Scientist: The target is a DUF2147 domain-containing protein from Rhodomicrobium.

Target sequence: MIKGRRIRAIAGACALAVALPLSAWGAAEDAIGNWRDADSGGIVSVYSCGGGICVKVVKPGKGREKDDANPNPQLKGRSMAGVVLMNGATKAGADKWKGKLYNSEDGETYTGYLTSSGKDELKLEGCVLGGMICKSRTWKRVQ

Starting minibinder sequence: ESLREELKKIFDKYPGYEQYVDKVFDHIEAVLNGEIRDDQVVIDDDDLFDELKELIKRAKARAAQ

The two are predicted to dock like this:
Amino acid sequence: MIKGRRIRAIAGACALAVALPLSAWGAAEDAIGNWRDADSGGIVSVYSCGGGICVKVVKPGKGREKDDANPNPQLKGRSMAGVVLMNGATKAGADKWKGKLYNSEDGETYTGYLTSSGKDELKLEGCVLGGMICKSRTWKRVQ
Amino acid sequence: ESLREELKKIFDKYPGYEQYVDKVFDHIEAVLNGEIRDDQVVIDDDDLFDELKELIKRAKARAAQ
């Protein structure tokens, strides 16, 4: 008489909890770091903030040291060093972030996108008409 | 003066961008009519972009009355 043995089913319920993806680094997170605009020489820092990313001026570009076009009289003329250009941009794709983008050149806020292209190139877009008509520039990573 | 006429006057100053006139017009018209589009038009000329930005502001102001 062969002994009957219980067949133990594989515990099948644990997979979803393991997929909680803290600290996952994808192509979008390649945006984090310091970046230089070759045209102006300006440097910005892209960093994690409040579940999204922020962008701050580290070194203002040529001719852009002051916030002279700002529509708020209390901010007009401030130094651009340390100014936050994007505050709390959200992931909008595997390699892309979206948020409001302040442009000190005209004092206006645009729909902004940051798109990673490999580890050393970052595309910034500033868009009007709800993100449909855009101007772009490419930043290079700096140490 | 119609939106299309204003756009043509702007684009006539910027050789090499004439292929985008219709698409820019369609995007502006779609947004003014409450329609959503996902395709982007990228304008690499700073002066053209600024003129389009100002035209879009005027068009929105007219629509808001």
């Amino acid at each position: 008489m062969i002994k009957g043995r219980r067949i133990r089913a594989i515990a099948g319920a644990c997979a979803l909890a393991v997929a909680l993806p803290l600290s996952a680094w994808g192509a979008a997170e390649d945006a984090i770091g310091n970046w230089r605009d070759a045209d102006s020489g300006g440097i910005v820092s892209v960093y994690s903030c409040g579940g999204g990313i922020c962008v701050k001026v580290v070194k203002p570009g040529k001719g852009r040291e002051k916030d002279d076009a700002n529509p708020n009289p209390q901010l007009k003329g401030r130094s651009m060093a340390g100014v936050v250009l994007m505050n709390g941009a959200t992931k909008a794709g595997a390699d892309k972030w979206k948020g409001k983008l302040y442009n000190s050149e005209d004092g206006e806020t645009y729909t902004g996108y940051l798109t990673s292209s490999g580890k050393d190139e970052l595309k910034l877009e500033g868009c009007v008409l709800g993100g449909m008509i855009c101007k772009s520039r490419t930043w290079k990573r700096v140490q | 003066e119609s939106l299309r006429e204003e756009l043509k006057k702007i684009f006539d100053k910027y050789p090499g961008y004439e292929q985008y006139v219709d698409k820019v017009f369609d995007h502006i018209e779609a947004v003014l009519n409450g329609e959503i589009r996902d395709d982007q038009v990228v304008i690499d000329d700073d002066d053209l972009f600024d003129e389009l930005k100002e035209l879009i502001k005027r068009a929105k102001a007219r629509a808001a009355q």

Colleague: Every structure here, and every gain, loss or lack of change in binding, is computed rather than measured.

Scientist: The first step is R37Y/D44T, at loop positions in the binder. R37 rests against the target's M132, and D44 grazes its S136. What happens?

Colleague: Computed binding goes down. Y37 still lies against M132, while T44 makes no lasting contact, and either substitution could be responsible. The starting design remains the template, meaning the best design so far, on which the next step builds.

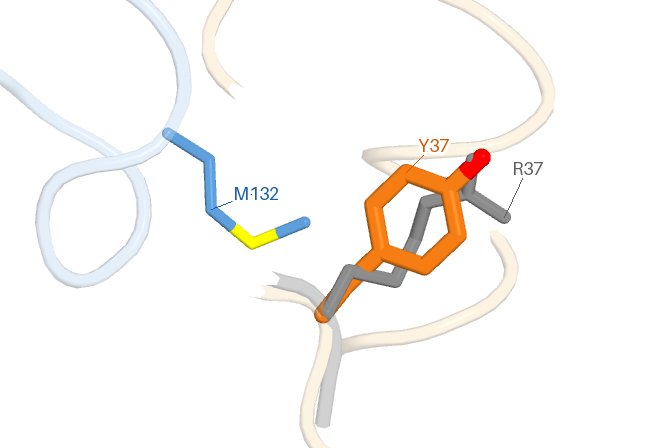
R37Y beside target M132, with the old side chain gray, the new one orange and target residues blue. Throughout, dashed lines are the polar contacts of just the one model drawn; the text goes by what most predictions agree on, which may be fewer bonds.

Scientist: What about R37Y/Q40M/I43Y/F49Q? Besides R37, this changes the binder's strand, where Q40 hydrogen-bonds to the backbone of target G131 and touches C134, and I43 pairs backbone to backbone with C134. F49, in helix 3, nestles among the target's Y110, V128, I133, C134 and K135.

Colleague: It is predicted to bind far more weakly. The binder can't be placed reliably, so its new contacts are unknown. Putting polar glutamine into a largely hydrophobic patch is one plausible cause.

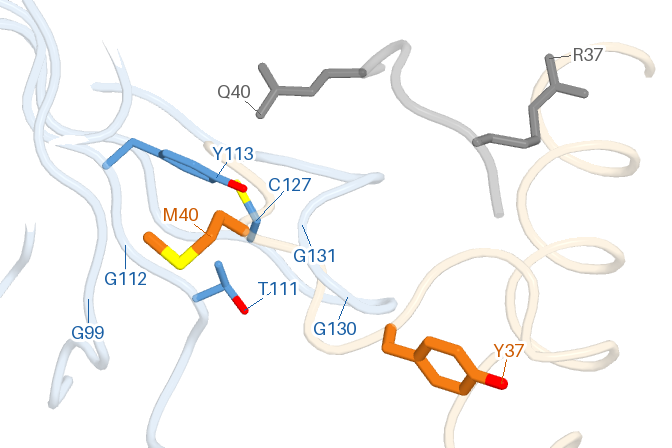
Q40M and R37Y overlaid on the template's pose, near target Y113, C127 and G131.

Scientist: And R37I/I56F/K57H? R37 touches target M132, while in helix 3, I56 leans on target L129 and K57 forms a salt bridge with target E108.

Colleague: That is computed to be strongly unfavorable. I37 and F56 keep the same partners, and H57 touches and hydrogen-bonds to E108, but the binder's K53 loses its hydrogen bond and packing with target Y110. The bulkier phenylalanine may shift the helix, though its effect isn't isolated.

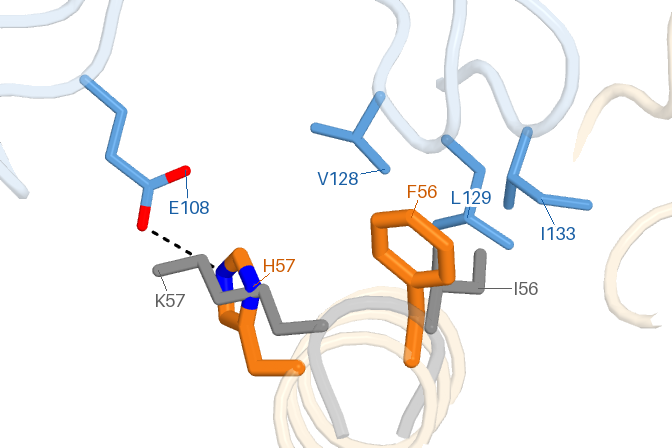
I56F and K57H with target E108, V128, L129 and I133.

Scientist: How does F49A/K57R fare? F49 fills the patch around the target's Y110, V128 and I133, and K57 pairs with its E108.

Colleague: Computed binding drops sharply, and no dependable bound arrangement emerges. Arginine preserves the positive charge, whereas alanine removes the whole aromatic ring, so lost packing at position 49 is the likelier explanation.

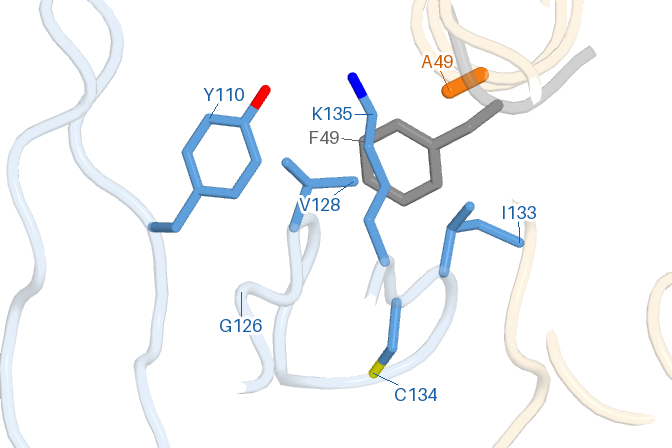
F49A amid target Y110, V128, I133, C134 and K135.

Scientist: Next is I28W/R37K/D39L/F49M. I28, in helix 2, touches target L129. R37 lies against target M132, which D39 only brushes, and F49 occupies its hydrophobic patch.

Colleague: This is predicted to weaken binding greatly, leaving the binder's position uncertain. Methionine is hydrophobic but flexible, and may be a poor replacement for a flat ring. The other substitutions could contribute too.

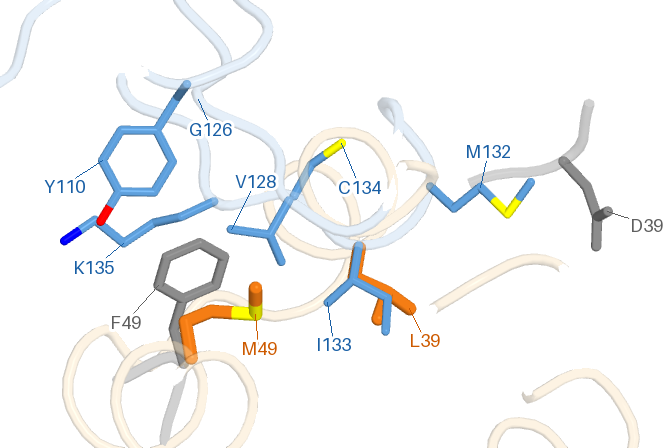
F49M and D39L overlaid on the template's pose, with target Y110, V128, M132 and I133.

Scientist: What does D44E/D46G/I56F do? D44 grazes target S136, D46 in helix 3 forms a salt bridge with target K135, and I56 meets target L129.

Colleague: The variant is predicted to bind much more weakly. E44 gains a hydrogen bond to S136 and F56 stays on L129, but G46 hardly reaches K135. Glycine removes the salt bridge and may loosen the helix. I56F is also suspect, having now appeared in two large losses.

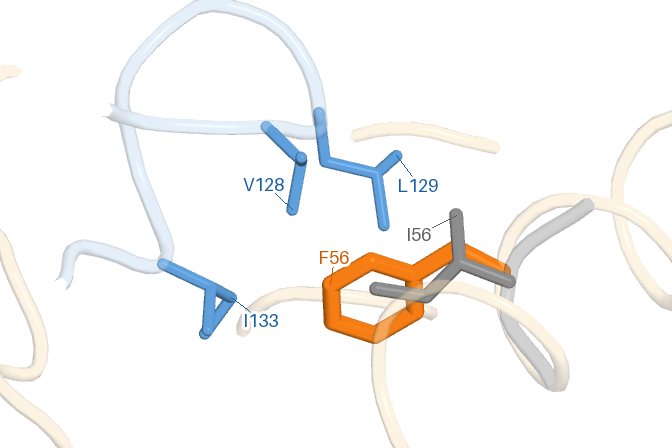
I56F beside target V128, L129 and I133.

Scientist: Consider Q40M/E54A/K57R. Q40 contacts the target's G131 backbone and C134. Both E54 and K57 sit near target E108, one with like charge and one in a salt bridge.

Colleague: The combination is computed to be unfavorable. M40 gives up the hydrogen bond and lies against target Y113, E125 and C134. A54 has no lasting contact, and R57 keeps the bridge. Removing a like charge should help, so the contacts don't clearly explain the decline.

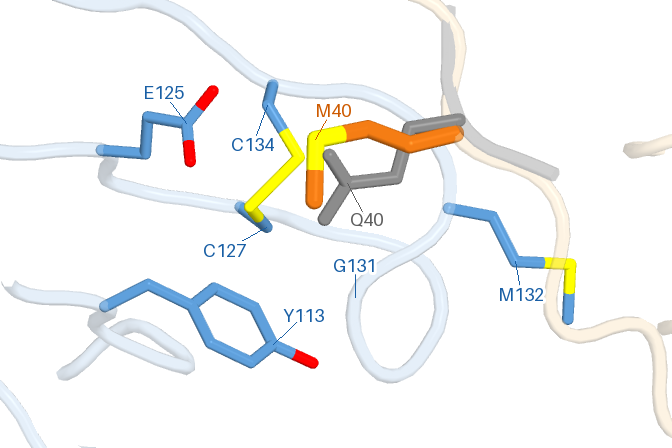
Q40M with target Y113, E125, G131 and C134.

Scientist: And V42A/E54D? V42, on the binder's strand, lightly touches the target's E125, C134 and S136, while E54 is close to its E108.

Colleague: Computed binding goes down. A42 brushes only C134 and D54 makes no persistent contact, although the binder's Q40 gains packing with target M132. Alanine offers less surface and suits a strand less well than valine, which may account for it.

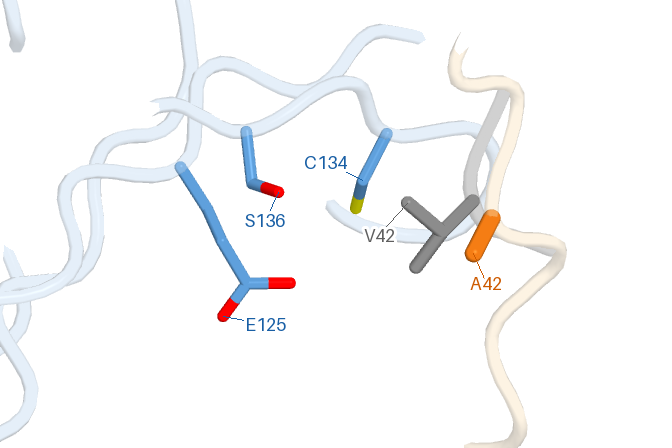
V42A opposite target E125, C134 and S136.

Scientist: What about R37L/F49R? R37 sits on target M132, and F49 among target Y110, V128, I133 and their neighbors.

Colleague: It is predicted to weaken binding severely, with no trustworthy placement of the binder. Arginine at 49 would bring a charge into mostly nonpolar surroundings next to the target's positive K135, which is probably costly.

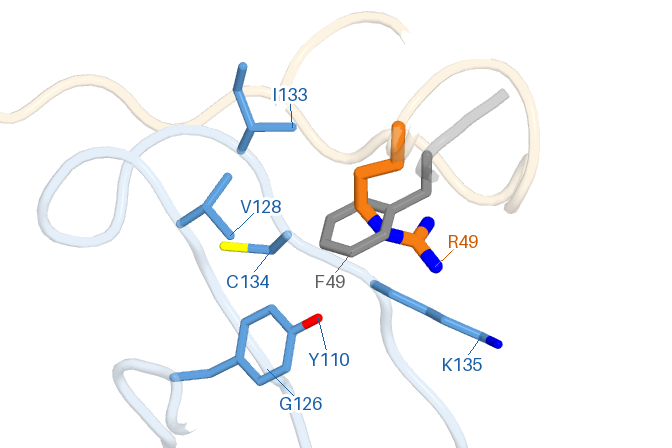
F49R amid target Y110, V128, I133 and K135.

Scientist: Then V41P/V42K/F49Q. V41 makes backbone hydrogen bonds with target M132 and C134. V42 skims target E125, C134 and S136, and F49 covers the patch around target V128.

Colleague: This is computed to be highly unfavorable, and the complex is too uncertain to read contacts from. Proline lacks the backbone NH needed for full strand pairing, so it may compound the loss of the ring at 49.

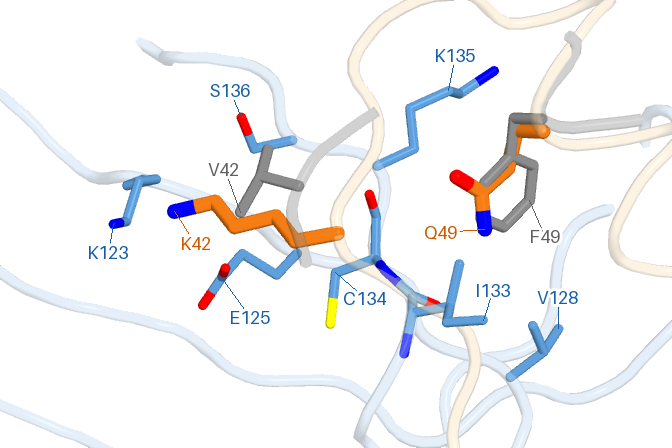
F49Q and V42K overlaid on the template's pose, with target E125, V128, I133 and S136.

Scientist: How about H27Y/I43Y/F49Y? H27, in helix 2, touches target M132. I43 pairs with the backbone of target C134, and F49 sits against target Y110, V128 and I133.

Colleague: Computed binding falls steeply, again without a reliable bound structure. The patch may not accommodate even an added hydroxyl, though the other tyrosines could be at fault. Every variant that replaces F49 fares this way, always alongside other substitutions.

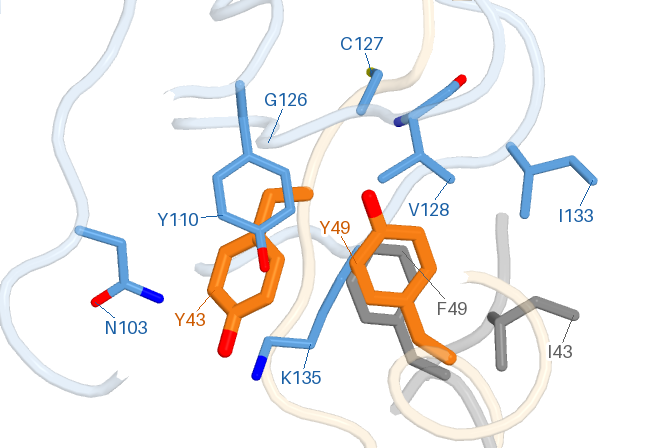
F49Y and I43Y overlaid on the template's pose, with target Y110, V128, I133 and K135.

Scientist: What happens with H27R/R37L/K57R? H27 and R37 both touch target M132, and K57 bridges to target E108.

Colleague: Predicted binding is essentially unchanged, so the starting design is still the template. R27 reaches target I133 as well as M132, and L37 stays on M132. R57 loses the salt bridge, but the binder's E54 also no longer sits near E108. These gains and losses may cancel.

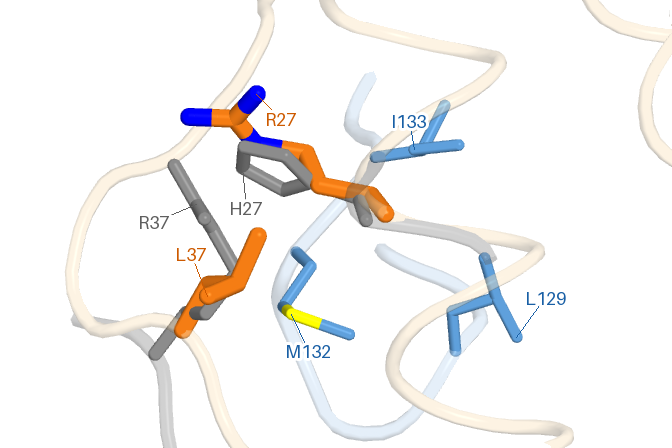
H27R and R37L with target L129, M132 and I133.

Scientist: And V31S/V42I? V31, in helix 2, presses against target L129 and M132, while V42 lightly touches target E125, C134 and S136.

Colleague: This is predicted to bind more tightly and becomes the template. S31 only grazes its partners, and I42's contacts remain light. Elsewhere, the binder's I36 now meets M132, its Q40 hydrogen-bonds to E125, and its D44 bonds to the S136 backbone. The smaller serine or the larger strand residue may let the binder settle differently, but their effects can't be separated.

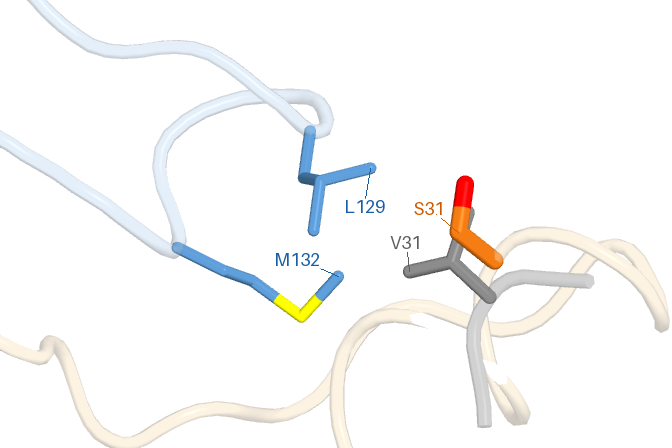
V31S beside target L129 and M132.

Scientist: On that template, what does I28W/D39M/D44Y do? I28 touches target L129, D39 brushes target M132, and D44 hydrogen-bonds to the backbone and side chain of target S136.

Colleague: It is computed to be about neutral and isn't carried forward. W28 and M39 keep similar contacts, while Y44 lets go of S136. The binder's S31 and L32 gain packing on L129, and S31 on M132, but its R37 leaves M132 and its Q40 loses the bond to target E125. Added packing may offset the lost hydrogen bonds.

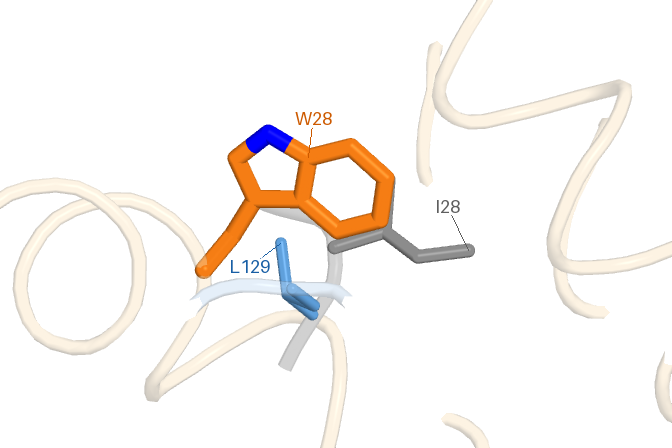
I28W beside target L129.

Scientist: What about H27R/Q40M/D44N? H27 rests on target M132. Q40 hydrogen-bonds to target E125 and the G131 backbone and touches C134, and D44 bonds to target S136.

Colleague: Computed binding goes up, making this the template. R27 spans target M132 and I133, M40 lies against target Y113, E125 and C134, and N44 keeps the bond to the S136 backbone. The binder's S31 and I42 gain packing, while its V24, I36 and K53 lose some. Broader coverage by R27 and M40 may help, but H27R also appears in a neutral step and Q40M in unfavorable ones, so any benefit seems to depend on context.

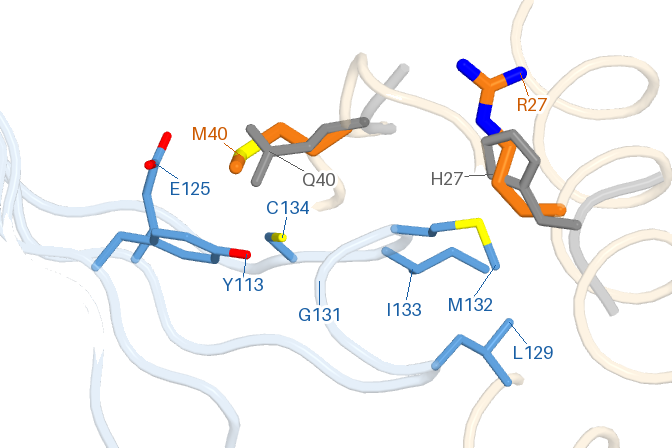
Q40M and H27R with target Y113, E125, M132, I133 and C134.

Scientist: And E1M/I36H/R37L/K57R? E1 has no lasting contact with the target. In the binder's loop, I36 grazes target M132 and R37 lies against it, while K57 bridges to target E108.

Colleague: This is predicted to strengthen binding, and the substitutions are kept. H36 and L37 both sit against M132, while M1 and R57 have no stable partner. The binder's V24 regains target I133, and its I42 packs against target C134. A closer fit around M132 is a plausible reason, though no substitution is isolated.

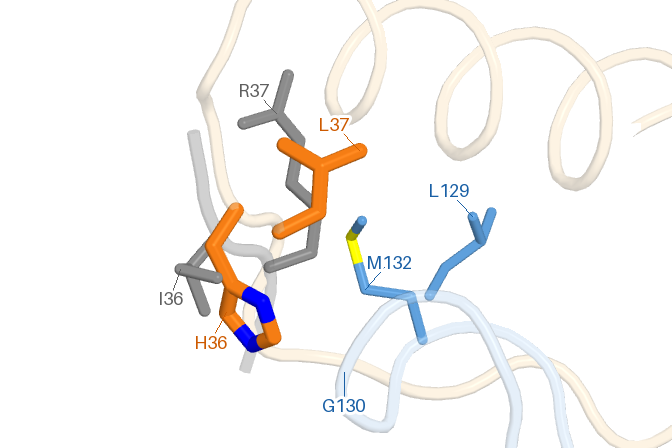
I36H and R37L with target L129, G130 and M132.

Scientist: Which design comes out best overall?

Colleague: That last template, which combines V31S/V42I, H27R/Q40M/D44N and E1M/I36H/R37L/K57R. It is predicted to bind far more tightly than the start, with a confidently modelled interface.

Final sequence: MSLREELKKIFDKYPGYEQYVDKVFDRIEASLNGEHLDDMVIINDDDLFDELKELIRRAKARAAQ

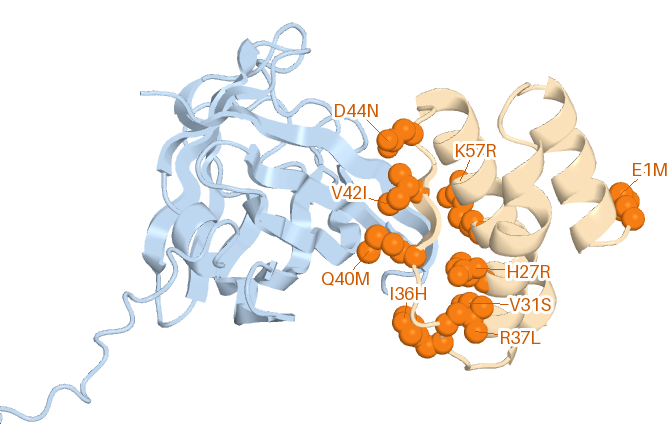
The final complex, with the target pale blue, the binder pale orange and side chains that differ from the start as orange spheres.

Scientist: So what does this target want from a binder?

Colleague: The predictions favor a strand whose V41 and I43 pair with the target's backbone at M132 and C134, together with phenylalanine at 49 against the target's Y110, V128 and I133. Helix 3 also retains complementary charges, with D46 facing target K135 and K53 facing target D106 and E108, plus the aliphatic I56 on target L129. The salt bridge from binder position 57 appears dispensable.

They also favor, in combination, surrounding target M132 with the binder's R27, H36 and L37, with a small serine at 31. Along the binder's strand, the preferred set is hydrophobic M40 and I42, followed by a residue at 44 that can hydrogen-bond to the backbone of target S136.

The clearest thing to avoid is replacing F49, whether with a small, polar, charged, flexible or hydroxyl-bearing side chain. Variants with proline at 41, alanine at 42, tyrosine at 43, glycine at 46 or phenylalanine at 56 are also computed to be unfavorable, although each of these warnings rests on substitutions made together.